# Refining a nanobody against a cytosolic protein from Bacillales

A tryptophan in a loop, next to a mostly helical surface, is the landmark of this binding site. The target is a cytosolic protein from Bacillales, possibly just one domain of it, and the binder is a nanobody (VHH).

Target sequence: MYTGRNLEELSMTPLTDWNLDELSYHHFIMAQMSPYLNQQGASLHRQVIKEIENRGNQTWNSQTPNIYDHF

Starting nanobody: EVQLQESGGGLVQAGGSLRLSCAASGSISRITAMGWYRQAPGKQREVVAVILISGRTSYVDSVKGRFTISRDNAKNTVYLQMNSLKPEDTAVYYCNVARTSSTSLGEWGKGTLVTVSS

The two are predicted to dock like this:
Amino acid sequence: MYTGRNLEELSMTPLTDWNLDELSYHHFIMAQMSPYLNQQGASLHRQVIKEIENRGNQTWNSQTPNIYDHF
Amino acid sequence: EVQLQESGGGLVQAGGSLRLSCAASGSISRITAMGWYRQAPGKQREVVAVILISGRTSYVDSVKGRFTISRDNAKNTVYLQMNSLKPEDTAVYYCNVARTSSTSLGEWGKGTLVTVSS
């Protein structure tokens, strides 16, 4: 179950401290809201996307474990 | 350019169950979440359930304990199991996806109508 922090709380937290579930959830919500986001919201949304990309290669439909799964 | 296809809706009595399916195709790289939405007459489309890349889920309070979102990890397909249906669940149900390749969701499909009679 998703138990991550709401956006008001996260707005005071560096993006590097958001967990991947929080990044993914709020990206999903902001993508729904994208035509209605103000400039600050749109800027945060792009930063969230960039941070997800910085975290690497987890994919939605991967069937193959990454190399760390072989330990 | 993602294509979304919803199915599984229908007419059901209160207390009944339905299982919806959503298949995503097209430009589906880098999906981070998929979700179900619903739009009742005269209302805005609202989020019902979300499943994240990790497999974690979120639900609107009115469906917690009754609805379950799940996915097929081998496919870009999600399901919504709806149990203990109530007349207020009547709506057109839509799915959509979030991807890091876009700031927008995919284009909305036609949806699938769920009608719950009392």

Nothing here was measured in a lab: every structure is predicted, and every effect is judged from a computed assessment of the interface. Numbering runs sequentially along each chain and follows no antibody scheme. Residues belong to the binder unless marked as the target's.

At the start, I31, M34, I53 and R71 gather around that tryptophan, target W60. A33, Y37, V50, A98 and L105 surround target F28, while R56 and R30 form salt bridges with target D21 and E53. Each candidate is built from, and compared with, the parent sequence, meaning the best design so far.

## L52R and L105Q

L52 in CDR2 packs against target Y2, D21, S24 and Y25, and L105 in CDR3 against target F28, A31 and Q32. This candidate makes both polar.

It is predicted to bind far worse and is dropped. No reliable complex emerges. Giving up hydrophobic packing near aromatic rings is a plausible cause, though either mutation could be responsible.

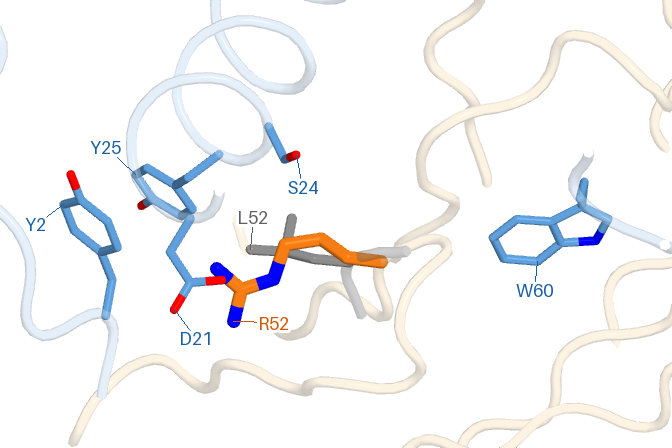
L52R near target Y2, D21, S24 and Y25, with the old side chain in gray, the new one in orange and target residues in blue. The close-ups each come from a single predicted structure, whose polar contacts are dashed; the discussion ignores those that don't recur across predictions.

## I31F, I53L, T57N and L105F

I31 in CDR1 rests on target W60, and I53 in CDR2 on target Q58, T59 and W60. T57, also in CDR2, makes a backbone hydrogen bond with target Y2, while L105 lies against target F28, A31 and Q32.

Predicted affinity falls, so the parent stays. The pose is too uncertain to interpret. Reshaping two neighbours of the tryptophan may spoil the fit, but the four mutations cannot be separated.

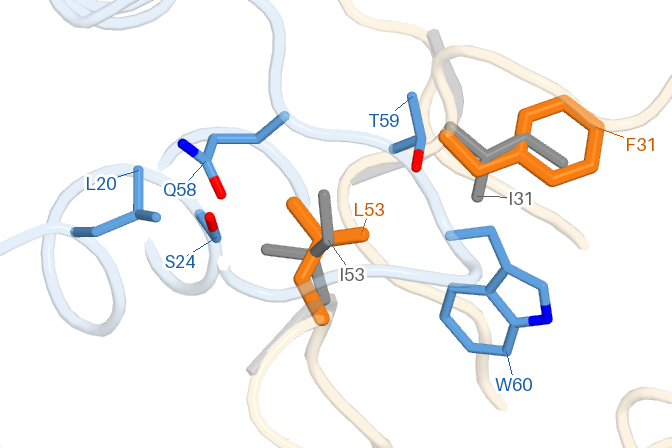
I53L and I31F beside target Q58, T59 and W60.

## L105I

This mutation only moves the branch point of the side chain that touches target F28, A31 and Q32.

The ranking hardly changes, and leucine is retained. I105 keeps target A31 and Q32 but loses F28, suggesting that this particular contact with the ring is dispensable.

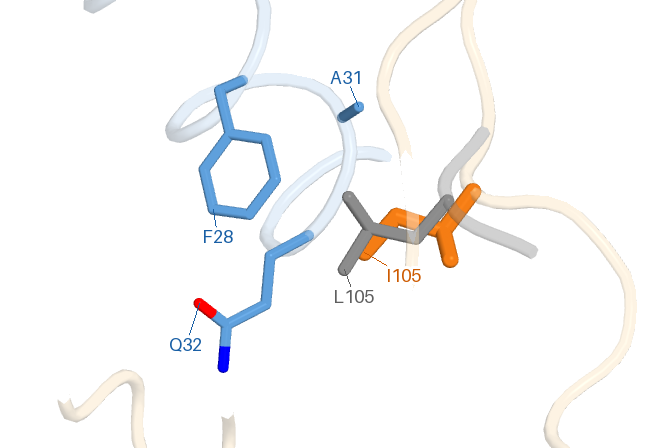
L105I with target F28, A31 and Q32.

## S104D and L105F

S104 in CDR3 only grazes target A31 and S34. It gains a negative charge, while L105, on target F28, A31 and Q32, becomes aromatic.

The candidate ranks better and becomes the parent sequence. Both positions keep their partners. Elsewhere, framework V47 now packs against target I29, and T103 gains a backbone hydrogen bond with target H45. The nanobody may sit more snugly, though neither mutation can take sole credit. L105F also appeared in a poorer candidate, so its companions evidently matter.

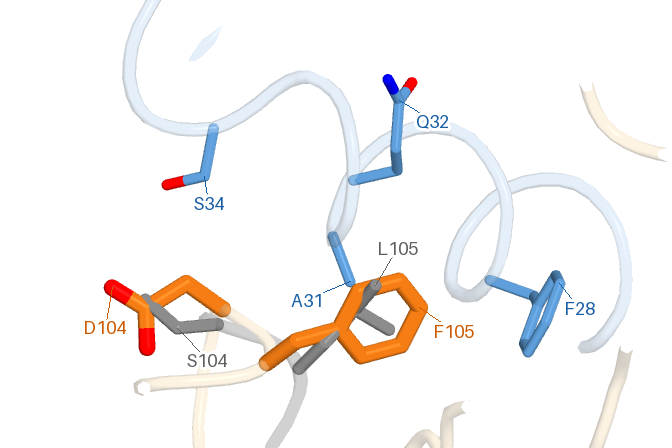
L105F and S104D beside target F28, A31, Q32 and S34.

## S54P and S102D

S54 in CDR2 hydrogen-bonds to target D21. S102 in CDR3 makes only slight contact with target H27 and I49.

Predicted affinity drops sharply, and both serines stay. The model cannot place this candidate with confidence. Proline has no hydrogen bond donor to offer the target's aspartate and restricts the backbone, which could explain the loss, but S102D may contribute.

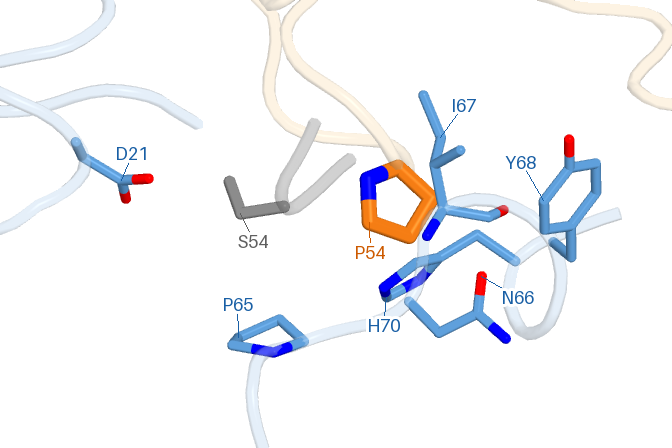
S54P near target D21, with the variant laid onto the earlier design's pose.

## T57I

T57 meets target Y2 through a backbone-to-backbone hydrogen bond. Isoleucine keeps its branched shape but lacks the hydroxyl.

This candidate is predicted to bind worse and is set aside. The backbone bond moves to target M1, L52 loses target Y2, and R56 stops packing on target M1. New hydrogen bonds from I31, T32 and Y37 apparently do not compensate. A side chain, it seems, can influence how the backbone pairs with the target's N-terminus.

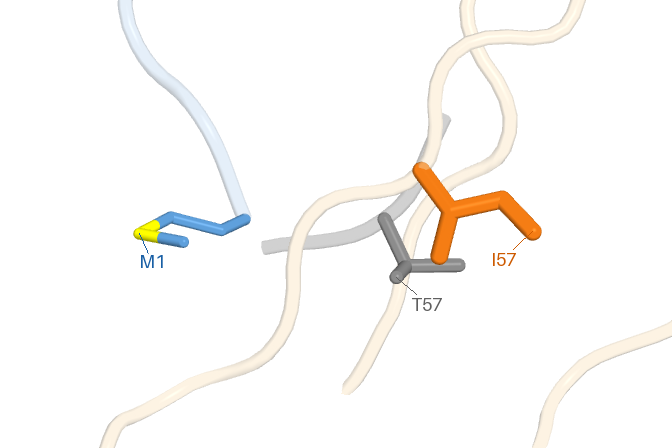
T57I next to target M1.

## S54E and T57W

Here the serine bonded to target D21 becomes acidic, and the threonine paired with target Y2 becomes very bulky.

The pair ranks far worse, leaving the parent unchanged. Without a trustworthy pose, the reasons are conjecture: glutamate could repel target D21, and tryptophan could disturb the backbone pairing.

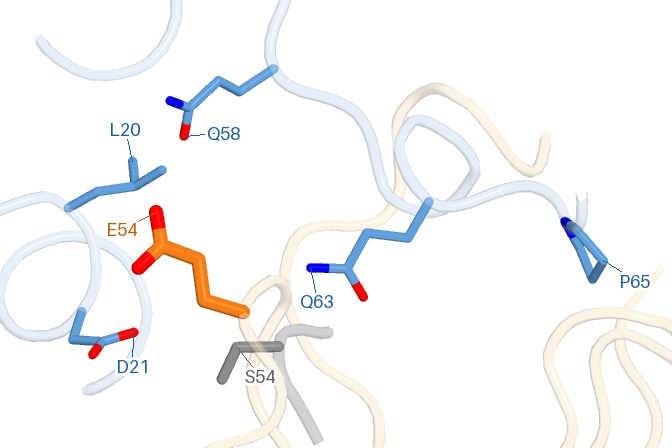
S54E near target L20, D21 and Q58.

## T32R, L52D, T57G and T103V

T32 in CDR1 brushes target S24, H27 and I52. L52 packs against target Y2, D21, S24 and Y25, and T57 pairs with target Y2. T103 in CDR3 touches target I49 and makes a backbone hydrogen bond with target H45.

Binding is predicted to be much weaker, and none of these mutations is kept. The complex is poorly defined. L52D is one suspect, since it trades hydrophobic packing for a negative charge near target D21.

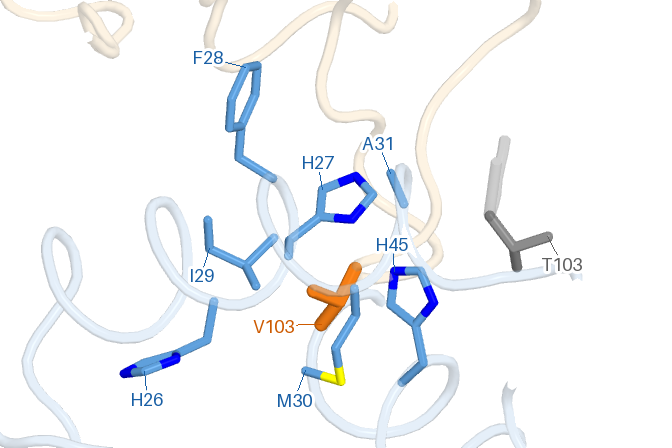
T103V with target H27, F28, A31 and H45, the variant laid onto the earlier design's pose.

## T32V

T32 has only marginal contact with target S24, H27 and I52. Valine is nearly the same shape, with a methyl in place of the hydroxyl.

Predicted affinity rises, making this the new parent sequence. V32 packs against target S24 and I52. Because the mutation stands alone, the credit is its own, and the likely reason is that a small nonpolar group suits the surface beside the target's isoleucine.

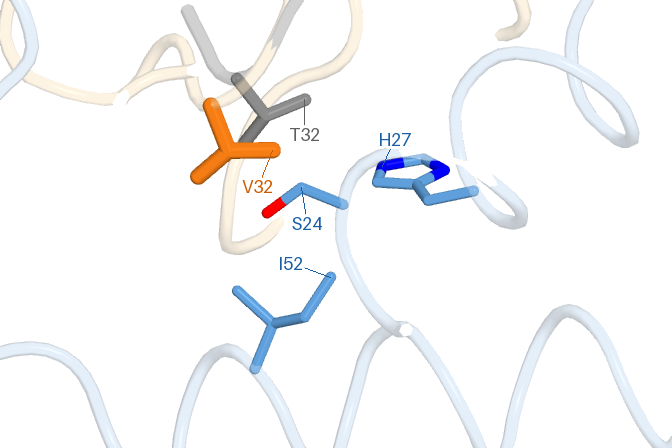
T32V among target S24, H27 and I52.

## M34I, I53Q, S54R and A98V

M34 in CDR1 touches target W60, as does I53, which also reaches target Q58 and T59. S54 bonds to target D21, and A98 in CDR3 sits against target H27 and F28.

The candidate ranks far below its parent and is discarded. I34 now contacts target F71, Q53 hydrogen-bonds to target S24, R54 lies on target L20, and V98 adds target A31. These new contacts probably cannot make up for positions 34 and 53 leaving the tryptophan and position 54 losing its hydrogen bond. V47, V50 and L52 also lose packing.

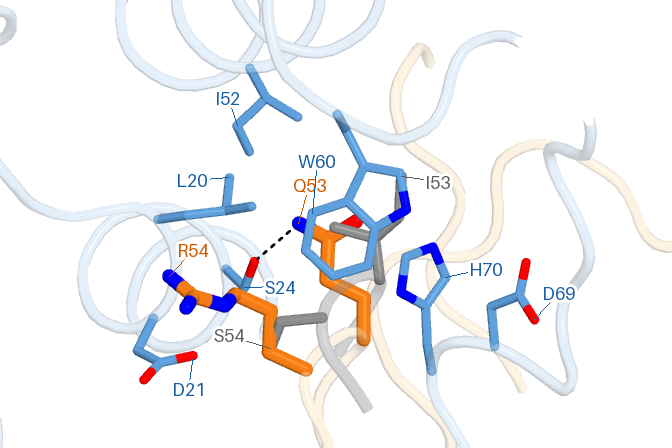
I53Q and S54R near target L20, D21, S24 and W60.

## S54N and R99Y

S54 hydrogen-bonds to target D21, while R99 in CDR3 makes a backbone hydrogen bond with target H27.

Together the mutations cause a large fall in predicted affinity, so neither is carried forward. No dependable pose is available to explain it. Asparagine can still donate a hydrogen bond, but its geometry may be unsuitable, or the tyrosine may be at fault.

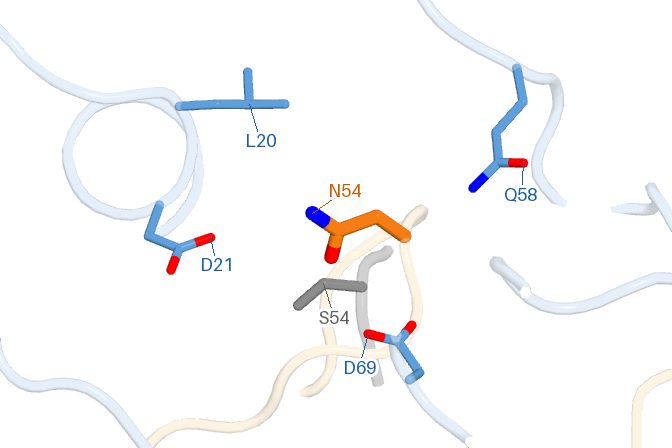
S54N beside target L20, D21 and Q58.

## I28V and A33V

Both positions lie in CDR1. I28 skims target W60 and N61, and A33 packs directly against target F28.

Modest as the mutations look, the candidate is predicted to bind far worse, and the parent stands. Its placement is uncertain. Valine may be too large for the space beside target F28, although A33V is not tested alone.

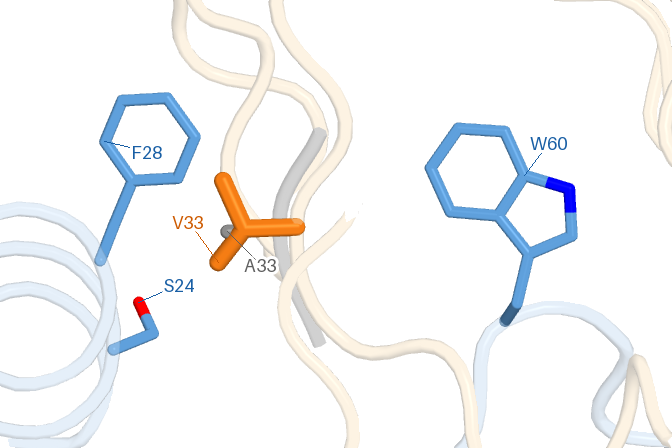
A33V with target S24, F28 and W60.

## S54T, S58H, N96R and R99S

In CDR2, S54 bonds to target D21 and S58 touches target Y2 and Y25. In CDR3, N96 packs against and hydrogen-bonds to target Q32, and R99 has its backbone bond with target H27.

This candidate is predicted to bind better and takes over as the parent sequence. T54 keeps its hydrogen bond and adds packing on target L20 and D21. H58 adds a hydrogen bond to target Y25, R96 reaches target F28 while holding Q32, and S99 preserves the backbone bond. Elsewhere, R30 gains a salt bridge with target E53, and I53 meets target L20. Adding contacts while keeping the old ones probably helps, but the individual contributions are unknown.

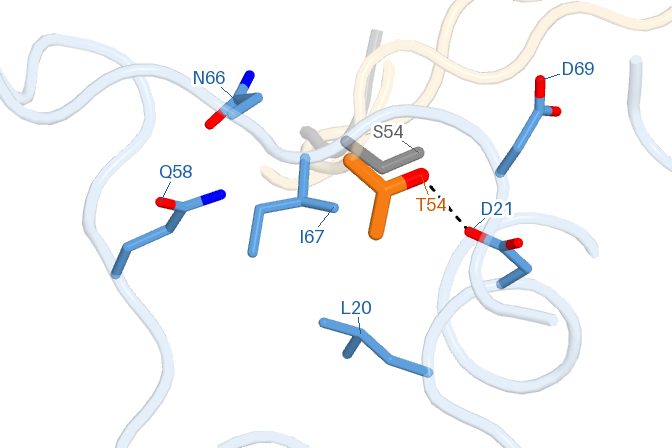
S54T near target L20, D21 and Q58.

## R56G and S99T

R56 in CDR2 packs against target M1 and D21 and forms a salt bridge with the latter. S99 bonds to target H27 through the backbone.

The ranking falls steeply, and the pair is rejected. T99 retains the backbone bond, whereas G56 scarcely reaches target D21. Contacts from S29, V32 and L52 also disappear. The missing salt bridge is the likelier cause, though the mutations are not separated.

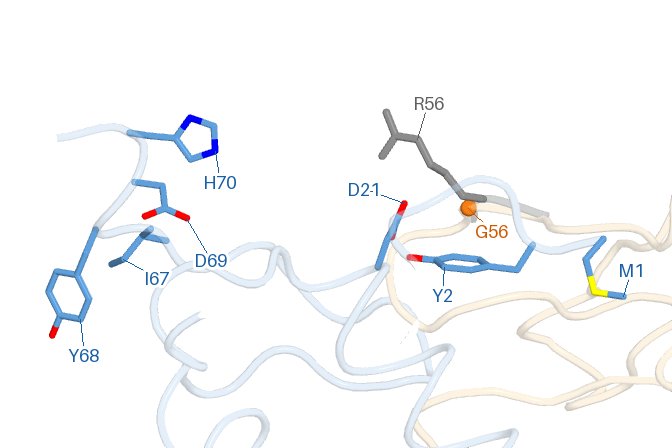
R56G near target M1, Y2 and D21.

## S29A

S29 in CDR1 packs against target T59 and makes a backbone-to-backbone hydrogen bond with target W60.

Predicted affinity is essentially unchanged, so serine stays. A29 makes both contacts, suggesting that the hydroxyl matters little. D104 loses its packing on target S34 at no evident cost.

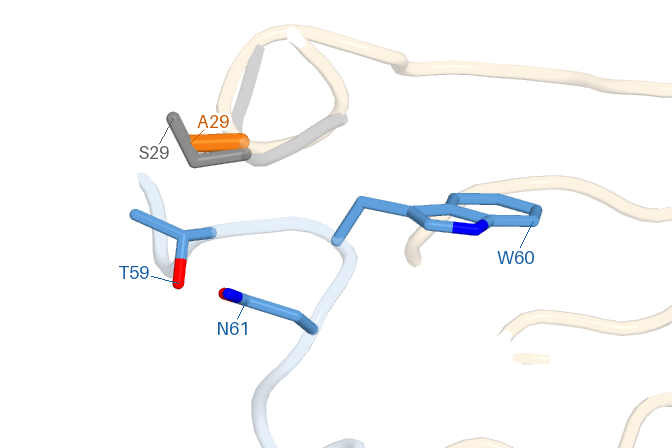
S29A alongside target T59, W60 and N61.

## R96S and D104A

R96 lies against target F28 and Q32 and hydrogen-bonds to the latter. D104 touches target S34. Both side chains become smaller and uncharged.

The candidate ranks worse and is not adopted. S96 keeps only target F28, and A104 just grazes target A31. V97 also loses its backbone bond with target Q32, and V50 its packing on target Y25. Since the S34 contact seemed expendable before, the weakened hold on target Q32 is the more plausible explanation.

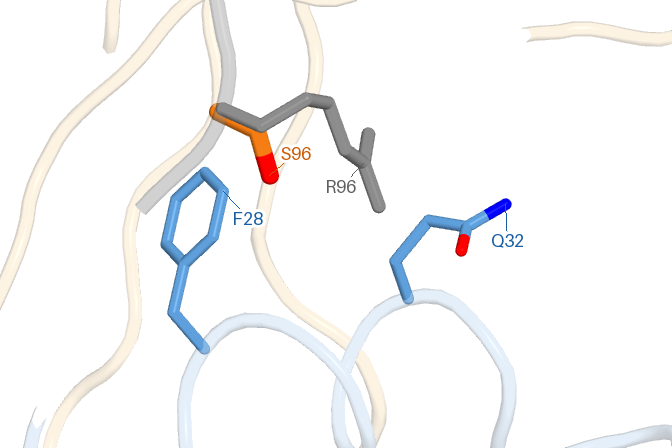
R96S beside target F28 and Q32.

## The resulting nanobody

The best design carries T32V, S54T, S58H, N96R, R99S, S104D and L105F. It ranks far better than the start, and its interface is predicted with confidence.

Final sequence: EVQLQESGGGLVQAGGSLRLSCAASGSISRIVAMGWYRQAPGKQREVVAVILITGRTHYVDSVKGRFTISRDNAKNTVYLQMNSLKPEDTAVYYCRVASTSSTDFGEWGKGTLVTVSS

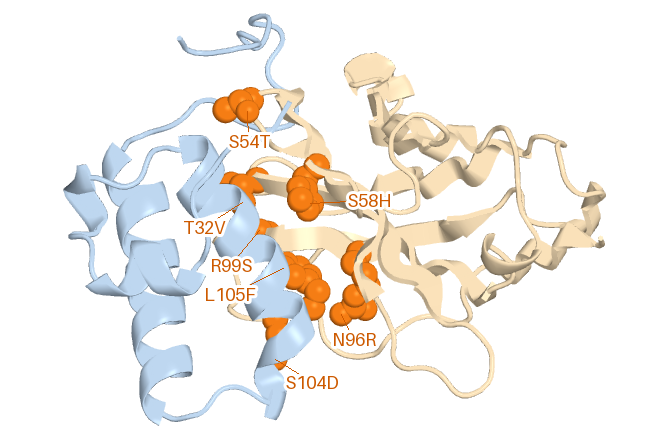
The final complex, with the target in pale blue, the binder in pale orange and the side chains that differ from the start as orange spheres.

## What this target wants

The predictions favor hydrophobic packing around the target's aromatic residues. I31, M34 and I53 cover target W60, while A33, Y37, V50 and A98 surround target F28, and L52 lies against target Y2 and Y25. A small nonpolar residue at position 32, beside target I52, is the one gain traced to a single mutation.

Polar partners complete the modelled interface. Target D21 appears to want a small hydroxyl-bearing residue at 54 and arginine at 56. R30 and T100 engage target E53, H58 bonds to target Y25, and position 96 favors a side chain that can hydrogen-bond to target Q32. Threonine at 57 is worth keeping for the backbone pairing with target Y2. There is some latitude at 29, which accepts alanine, and at 105, which accepts several hydrophobic residues.

The predictions argue against charge at 52, acids near target D21, extra bulk at 33, and losing R56 or the packing on target W60. These warnings come from combined mutations, so each is an inference about which change did the harm.